The target is the CpXC protein from Eubacteriales.

Target sequence: MSACITKELSCPGCGAVNKSRMWVEIDASADPEQREQILNETLFCWECPDCGYRAQMVYPCLYHDKERGFLVCLSPAGRTQQVIEAEQRHPALAGLKKRLVLTPAELKEKVMIFESGLNDVALEMVKLALQELTERKQQMKVEKAFFLTQSEELDYLGFSMFLRGEEKPVYQGVRLEVYEKSLRAAERVDFQESGFQLVDSALARTLLEQ

Starting binder: MDEFFDSDDGKTKLQKLVDLLERIMIPEDFRKMSEKQLREFLKAFRKNPGAKELEDLKKMVEEVLAQ

Co-folded model of the target and the binder:
């Protein structure tokens, strides 16, 4: 079930007050436009109707894909009381994948991962290995990395990486064998599905370095 | 039983994954990629038209395909 609230916002550019819609709960099947806006990165883009000022207006958002069995909670402030209350409102979902993400880009990535039928713990292991190799070869820190696309037909998983001090990302493909090995590792580690969990590179490092 | 991770070579699981990735790494030279591969890349970029991080890569791929 989707939920949208309306809130008055003051424009940082001109001071005008206008009503804006905030999609605080999104259902993948009922809200295809909002799903599209997550994937093309427009859902949290705000534009002042009076002056055209543009900003990111990130707010807590719960994304539920019942058909694929996952729930992603975007919470910029992390595991807040609001997240805990959302967890309590969905106790019947204990067997489903529940994830906490901190940014719109992470929300987009989790949706793409789960829609592709991929295991996000395994993908974070692939991303970590890719970051380690890239930092060794380029002598530069990788600040962020994202899954972009999959083609089993082309034996390909595509990623972007943002290097420290660089505005343009580096793109790198990974053969599926690396993911398949990571999936086997993810299946053998002590990771249990529970409430809304942050599944990121720090977790992947912990699981691989046991 | 996963022999890849269970081998007794003194490497961590992460080190084994990094070694595998390096051994079977896909080259970044777009001029050596097939046209089919390049068009698959363009499909991913079209799904994300507002993603600035993909625009530079999209432009590079389009330039290779135009040759």
């Amino acid at each position: 079930m989707s939920a949208c609230i309306t809130k008055e916002l003051s424009c940082p550019g001109c001071g005008a007050v206008n009503k804006s819609r905030m999609w605080v709960e999104i259902d993948a099947s009922a809200d295809p436009e909002q799903r599209e806006q997550i994937l093309n990165e427009t859902l949290f883009c705000w534009e002042c109707p009076d002056c055209g000022y543009r900003a990111q207006m990130v707010y807590p958002c719960l994304y539920h894909d019942k058909e694929r069995g996952f729930l992603v909670c975007l919470s910029p402030a992390g595991r807040t009381q609001q997240v805990i209350e959302a967890e309590q409102r969905h106790p019947a979902l204990a067997g489903l994948k529940k994830r906490l993400v901190l940014t719109p880009a992470e929300l987009k990535e989790k949706v793409m991962i789960f829609e592709s039928g991929l295991n996000d713990v395994a993908l974070e292991m692939v991303k970590l290995a890719l970051q380690e190799l890239t930092e060794r070869k380029q002598q530069m820190k990788v600040e962020k990395a994202f899954f972009l696309t999959q083609s089993e037909e082309l034996d390909y998983l595509g990623f972007s990486m943002f290097l420290r001090g660089e505005e343009k990302p580096v793109y790198q493909g990974v053969r599926l064998e690396v993911y398949e090995k990571s999936l086997r590792a993810a299946e053998r580690v002590d990771f249990q599905e529970s409430g809304f969990q942050l599944v990121d590179s720090a977790l992947a490092r912990t699981l691989l370095e046991q | 039983m996963d022999e890849f991770f269970d081998s007794d070579d003194g490497k961590t699981k992460l080190q084994k994954l990094v070694d595998l990735l390096e051994r079977i790494m896909i080259p970044e030279d777009f001029r050596k990629m097939s046209e089919k591969q390049l068009r698959e890349f363009l499909k991913a970029f079209r799904k994300n038209p507002g993603a600035k991080e993909l625009e530079d890569l999209k432009k590079m791929v389009e330039e290779v395909l135009a040759q």

All structures and binding effects here are computational predictions that experiments would still have to confirm.

The first design makes L20W in the binder's first helix, where leucine lies against the target's E177, V178 and K181. If tested, it should come out far behind the parent sequence, which for now is the starting binder. The model finds no reliable binding arrangement. Tryptophan is probably too bulky for the space leucine fills.

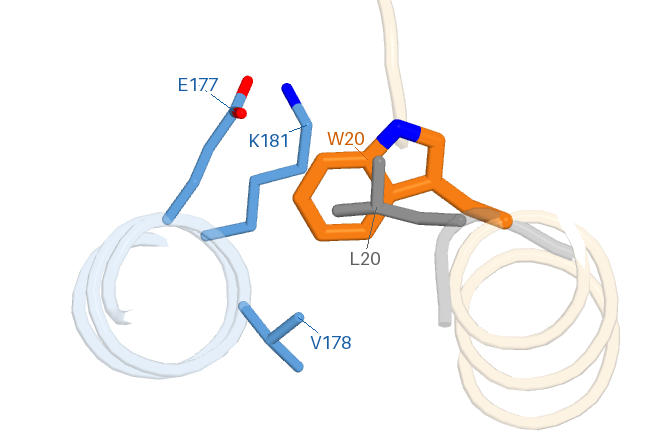
L20W near target E177, V178 and K181, with the old side chain gray, the new one orange and target residues blue. Throughout, dashed lines are the polar contacts of just the one model drawn; some don't hold up in repeat predictions, and the text doesn't count them.

Next comes E22P+L57F. Binder E22 touches target L133 and K137 and forms a salt bridge with R136, while binder L57, in the third helix, meets target Y171. With both mutations, the target is expected to find the binder a looser partner. The complex cannot be modelled with confidence. Proline removes the charge and may distort the first helix, but the phenylalanine could also be responsible.

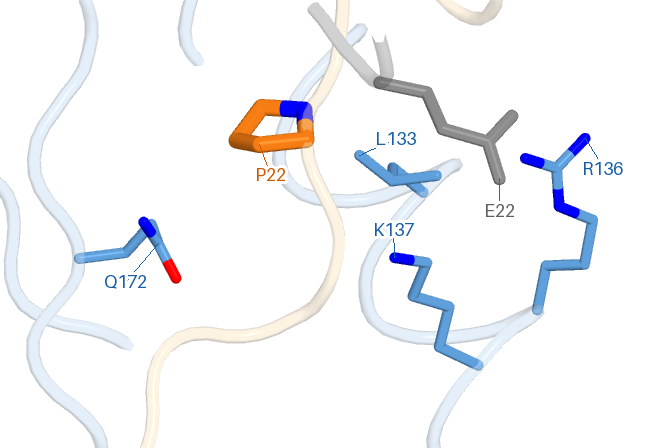
E22P laid onto the earlier pose, beside target L133, R136 and K137.

K52P changes a third-helix lysine that has no stable contact with the target. The binder bearing it is predicted to engage about as tightly as the parent sequence. The proline rests against target E41. It probably fits because helices tolerate proline best near their beginning.

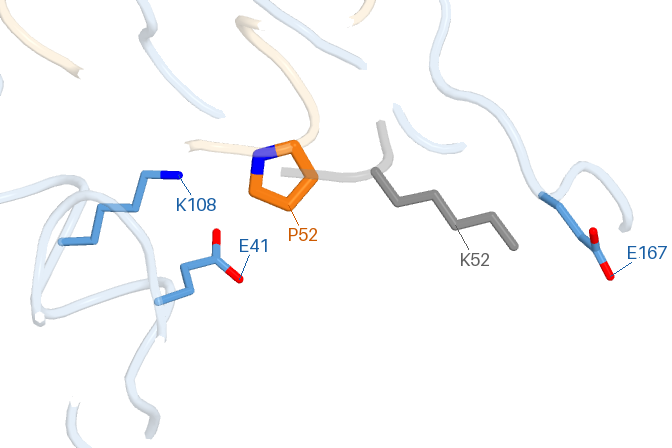
K52P with target E41, K108 and E167.

Binder E40, in the second helix, touches target L154 and sits near the like charge of target E153. Introducing E40D should leave binding essentially intact. Aspartate keeps the L154 contact and no longer crowds E153, but binder Q37 loses touch with L154. Shortening the acid apparently offers no net benefit.

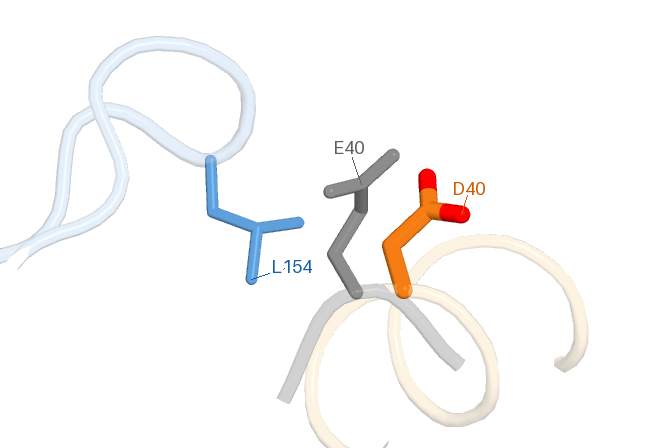
E40D beside target L154, with the old binder laid onto the new pose.

In F5N+L17I, the phenylalanine of the binder's opening loop covers target K181 and A185, and the first-helix leucine meets target L208. In summary, this is a predicted setback. N5 makes no lasting contact, while I17 lies against target A129, K181 and S182. Losing the ring is a plausible cause, though the shift at position 17 may contribute.

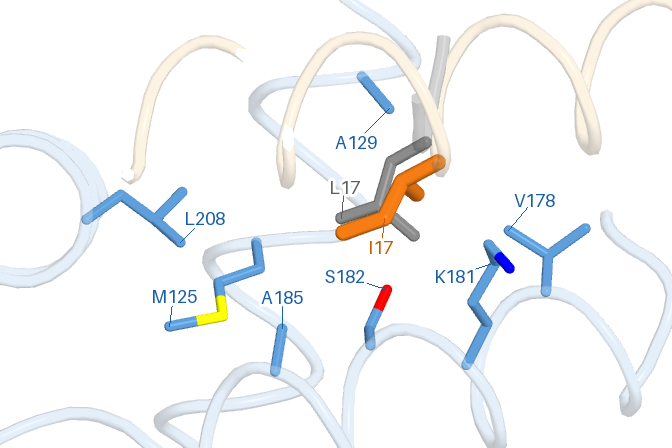
L17I among target A129, K181, S182 and L208.

F5K+L57F again replaces the binder ring over target K181 and A185, along with the leucine beside target Y171. When it comes to this pair, predicted binding gets much worse, and no dependable pose emerges. Lysine would bring a positive charge near target K181 and R188. However, both designs containing L57F lose ground, so the blame cannot be assigned.

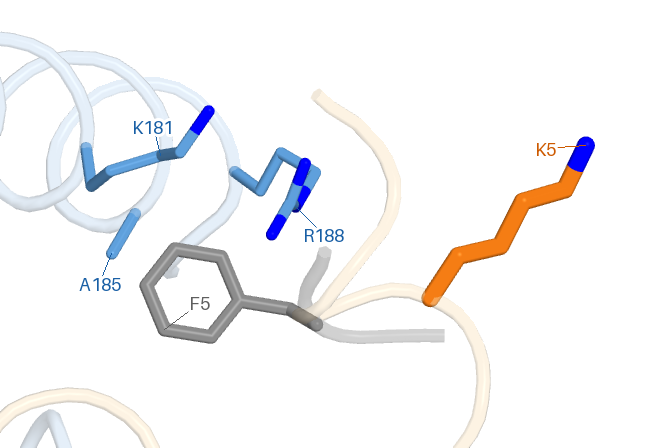
F5K near target K181, A185 and R188.

Binder F41, in the second helix, leans on target Y156. If F41I is tested, it should finish about level with the parent sequence. Isoleucine only grazes target L154, but binder F45 gains a contact with target T149, which may compensate.

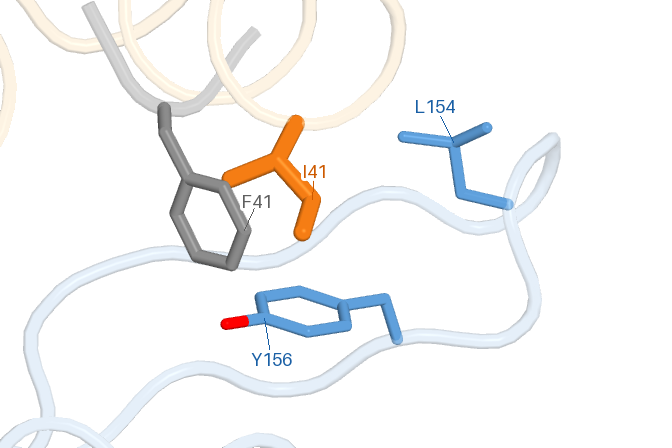
F41I with target L154 and Y156.

L21V+I26F alters two well-connected positions. Binder L21 nestles among target A129, L130, L133, V174 and V178. Binder I26, in the following loop, touches target Y156 and G173 through R175, with a backbone hydrogen bond to Q172. The target should find this variant an essentially unchanged partner. Valine loses A129 and V174, while phenylalanine keeps the old contacts and adds a backbone hydrogen bond to G173. A loss and a gain may be cancelling.

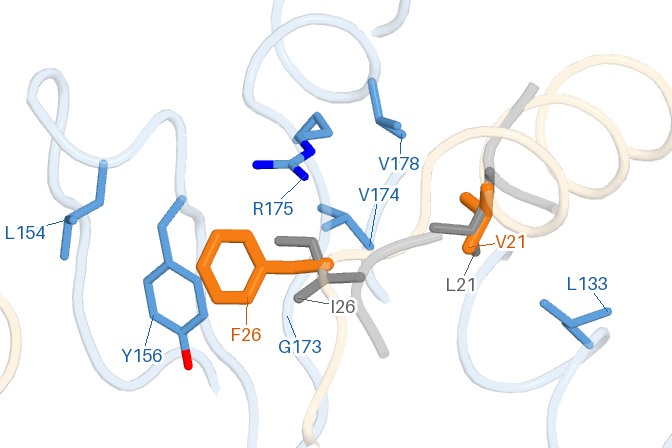
L21V+I26F with target L133, Y156, G173, V174 and V178.

L21I+D56E varies the same enclosed binder leucine and a third-helix aspartate with no steady target contact. This binder is modelled as engaging about as tightly as the parent sequence. I21 keeps all of leucine's partners, and E56 just brushes target Y171. These conservative mutations seem to preserve the fit.

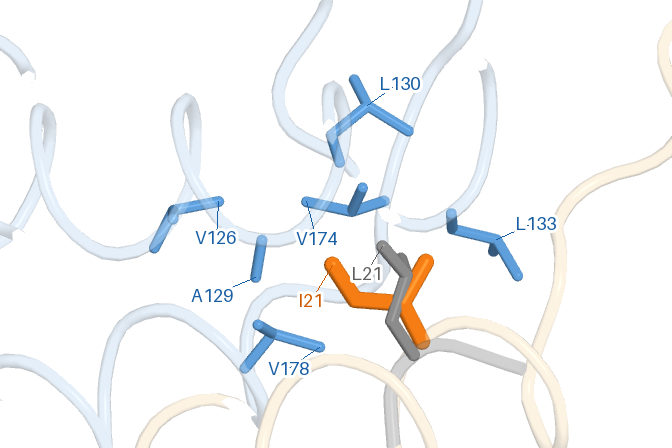
L21I among target A129, L130, L133, V174 and V178.

F5W+I26F revisits the binder's ring over target K181 and A185 and its isoleucine beside target Y156 and G173 through R175. Introducing the pair is predicted to raise binding. W5 keeps its contacts and adds a hydrogen bond to the backbone of target K181, something tryptophan's ring NH can do and phenylalanine cannot. F26 stays along the target strand, and binder L17 moves from target L208 to M125, A129 and V178. Neither mutation is tried alone, so they share the credit. This design becomes the parent sequence.

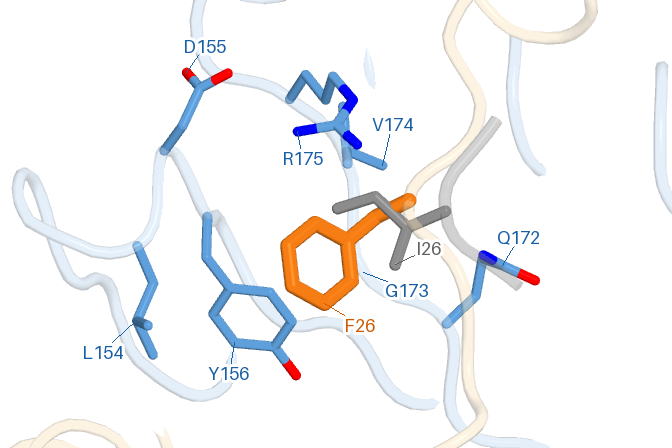
I26F with target Y156, Q172, G173 and R175.

Binder Q37, in the second helix, touches target L154. The computed verdict on Q37L is a neutral change. Leucine hardly reaches L154, so its hydrophobic surface probably goes unused, while contacts elsewhere are both gained and lost.

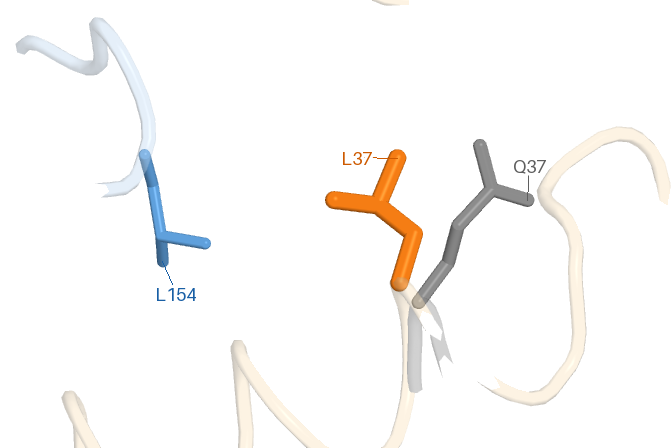
Q37L beside target L154, with the old binder laid onto the new pose.

L14F+L54K replaces a first-helix leucine against target L128, A129 and L208 and a third-helix leucine against target L148. Here, predicted binding gets worse. F14 exchanges A129 for E132, and K54 exchanges L148 for T149. Each gives up a nonpolar partner, and either could explain the decline.

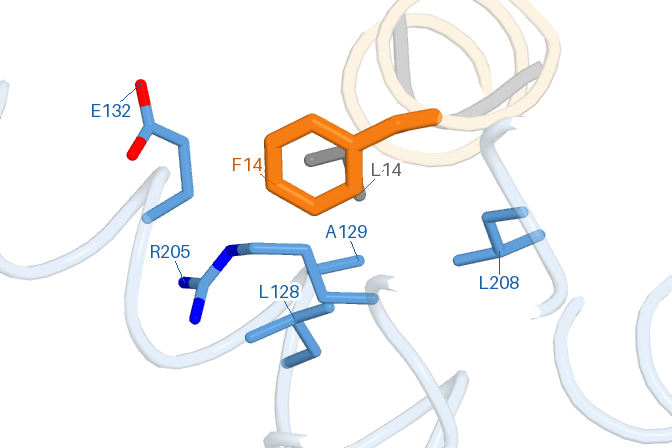
L14F with target L128, A129, E132 and L208.

In D2R+K47R, the binder's aspartate has a salt bridge with target R184, and its second-helix lysine lightly touches target Q150. If tested, the pair should fall behind the parent sequence. R2 loses the bridge and only skims target R188, while R47 has no steady partner. Reversing a charge beside target arginines is the likelier cause, though it is not isolated.

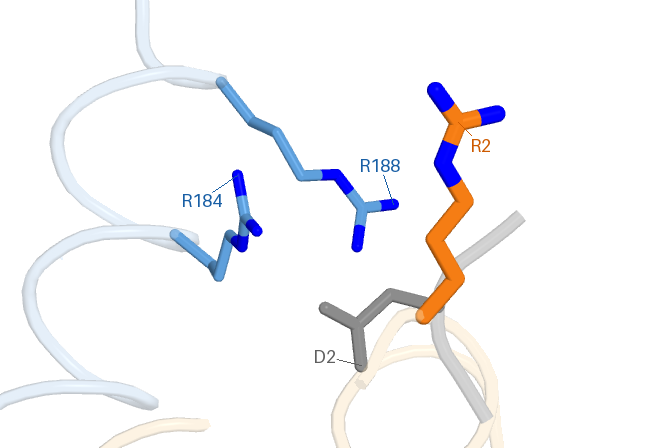
D2R near target R184 and R188.

E40L returns to the binder glutamate, which now touches both target L154 and the negatively charged E153. With this mutation, the target is predicted to find the binder a much tighter partner. Leucine keeps both contacts without the repulsion, and binder K47 gains a hydrogen bond to the backbone of target Q150. Since aspartate brought no benefit, the likely lesson is that this site prefers an uncharged, hydrophobic side chain to an acid of either length. E40L joins the parent sequence.

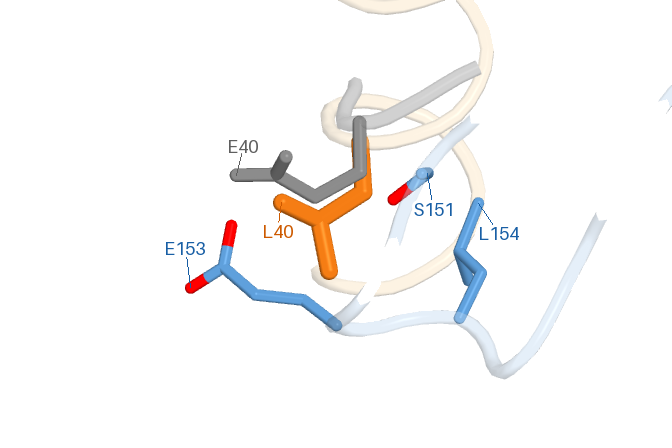
E40L with target S151, E153 and L154.

F41M+P49K changes the binder phenylalanine, now against target L154 and Y156, and a loop proline with no stable target contact. This binder is expected to hold on about as tightly as the parent sequence. Methionine retains both partners, and lysine finds none. As with isoleucine, position 41 seems able to do without a ring.

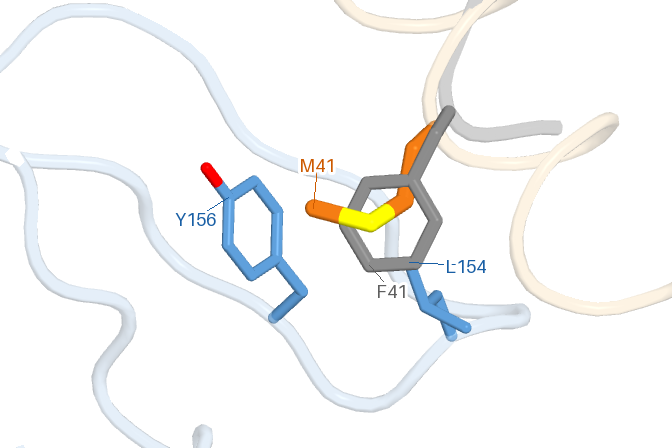
F41M with target L154 and Y156.

F41D replaces that same binder ring beside target L154 and Y156. Introducing it is predicted to lower binding sharply. Aspartate touches only L154, and binder L40 loses both of its target contacts. Given that isoleucine and methionine are tolerated, the likely problem is a short, charged side chain in a hydrophobic patch.

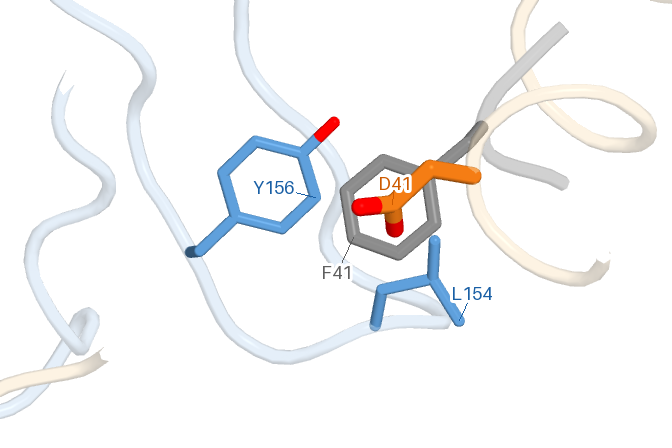
F41D with target L154 and Y156.

I24A+A51V changes two binder loop residues. I24 touches target R175, E177 and V178 and makes a backbone hydrogen bond to R175, while A51 has only a glancing contact with target K108. In summary, the pair is a predicted improvement. A24 gives up E177 and V178 but bonds to R175 backbone to backbone, as binder F26 now does with target G173. V51 reaches target L39 and M112. Closer backbone pairing, the new hydrophobic contacts or both may account for the gain, and both mutations are kept.

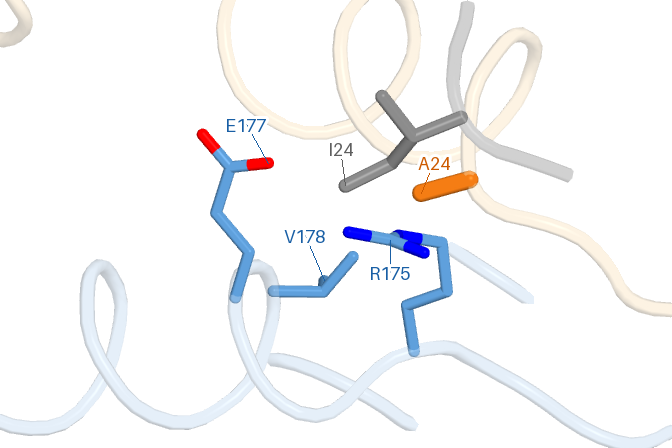
I24A with target R175, E177 and V178.

The best design overall is F5W+I24A+I26F+E40L+A51V, predicted to bind far better than the starting binder, with a confidently modelled interface.

Final binder: MDEFWDSDDGKTKLQKLVDLLERAMFPEDFRKMSEKQLRLFLKAFRKNPGVKELEDLKKMVEEVLAQ

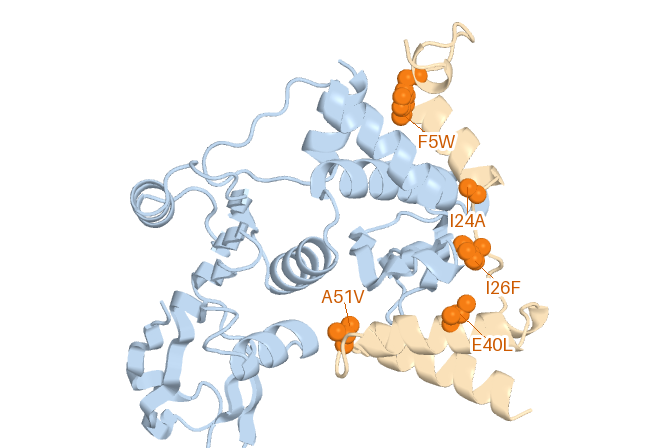
The final complex, with the target pale blue, the binder pale orange and the side chains that differ from the start as orange spheres.

For this target, the predictions favor a first helix that lays aliphatic side chains at binder positions 14, 17, 20 and 21 against the target helices carrying A129, L133 and V178. They favor an aromatic residue at binder position 5 over target K181 and A185, and backbone hydrogen bonds from binder positions 24 and 26 to the target strand from Q172 to R175. Binder positions 40 and 41 do best with hydrophobic side chains beside target L154 and Y156. The best design also places valine at 51 against target L39 and M112, and keeps leucines at 54 and 57 against target L148 and Y171. Acids at binder positions 2 and 6 suit the target's R184 and R188.

The predictions argue against tryptophan at binder position 20 and acids at 40 or 41. With less certainty, because these mutations come in pairs, they also discourage polar replacements at 5 or 54, arginine at 2, proline at 22, and phenylalanine at 14 or 57.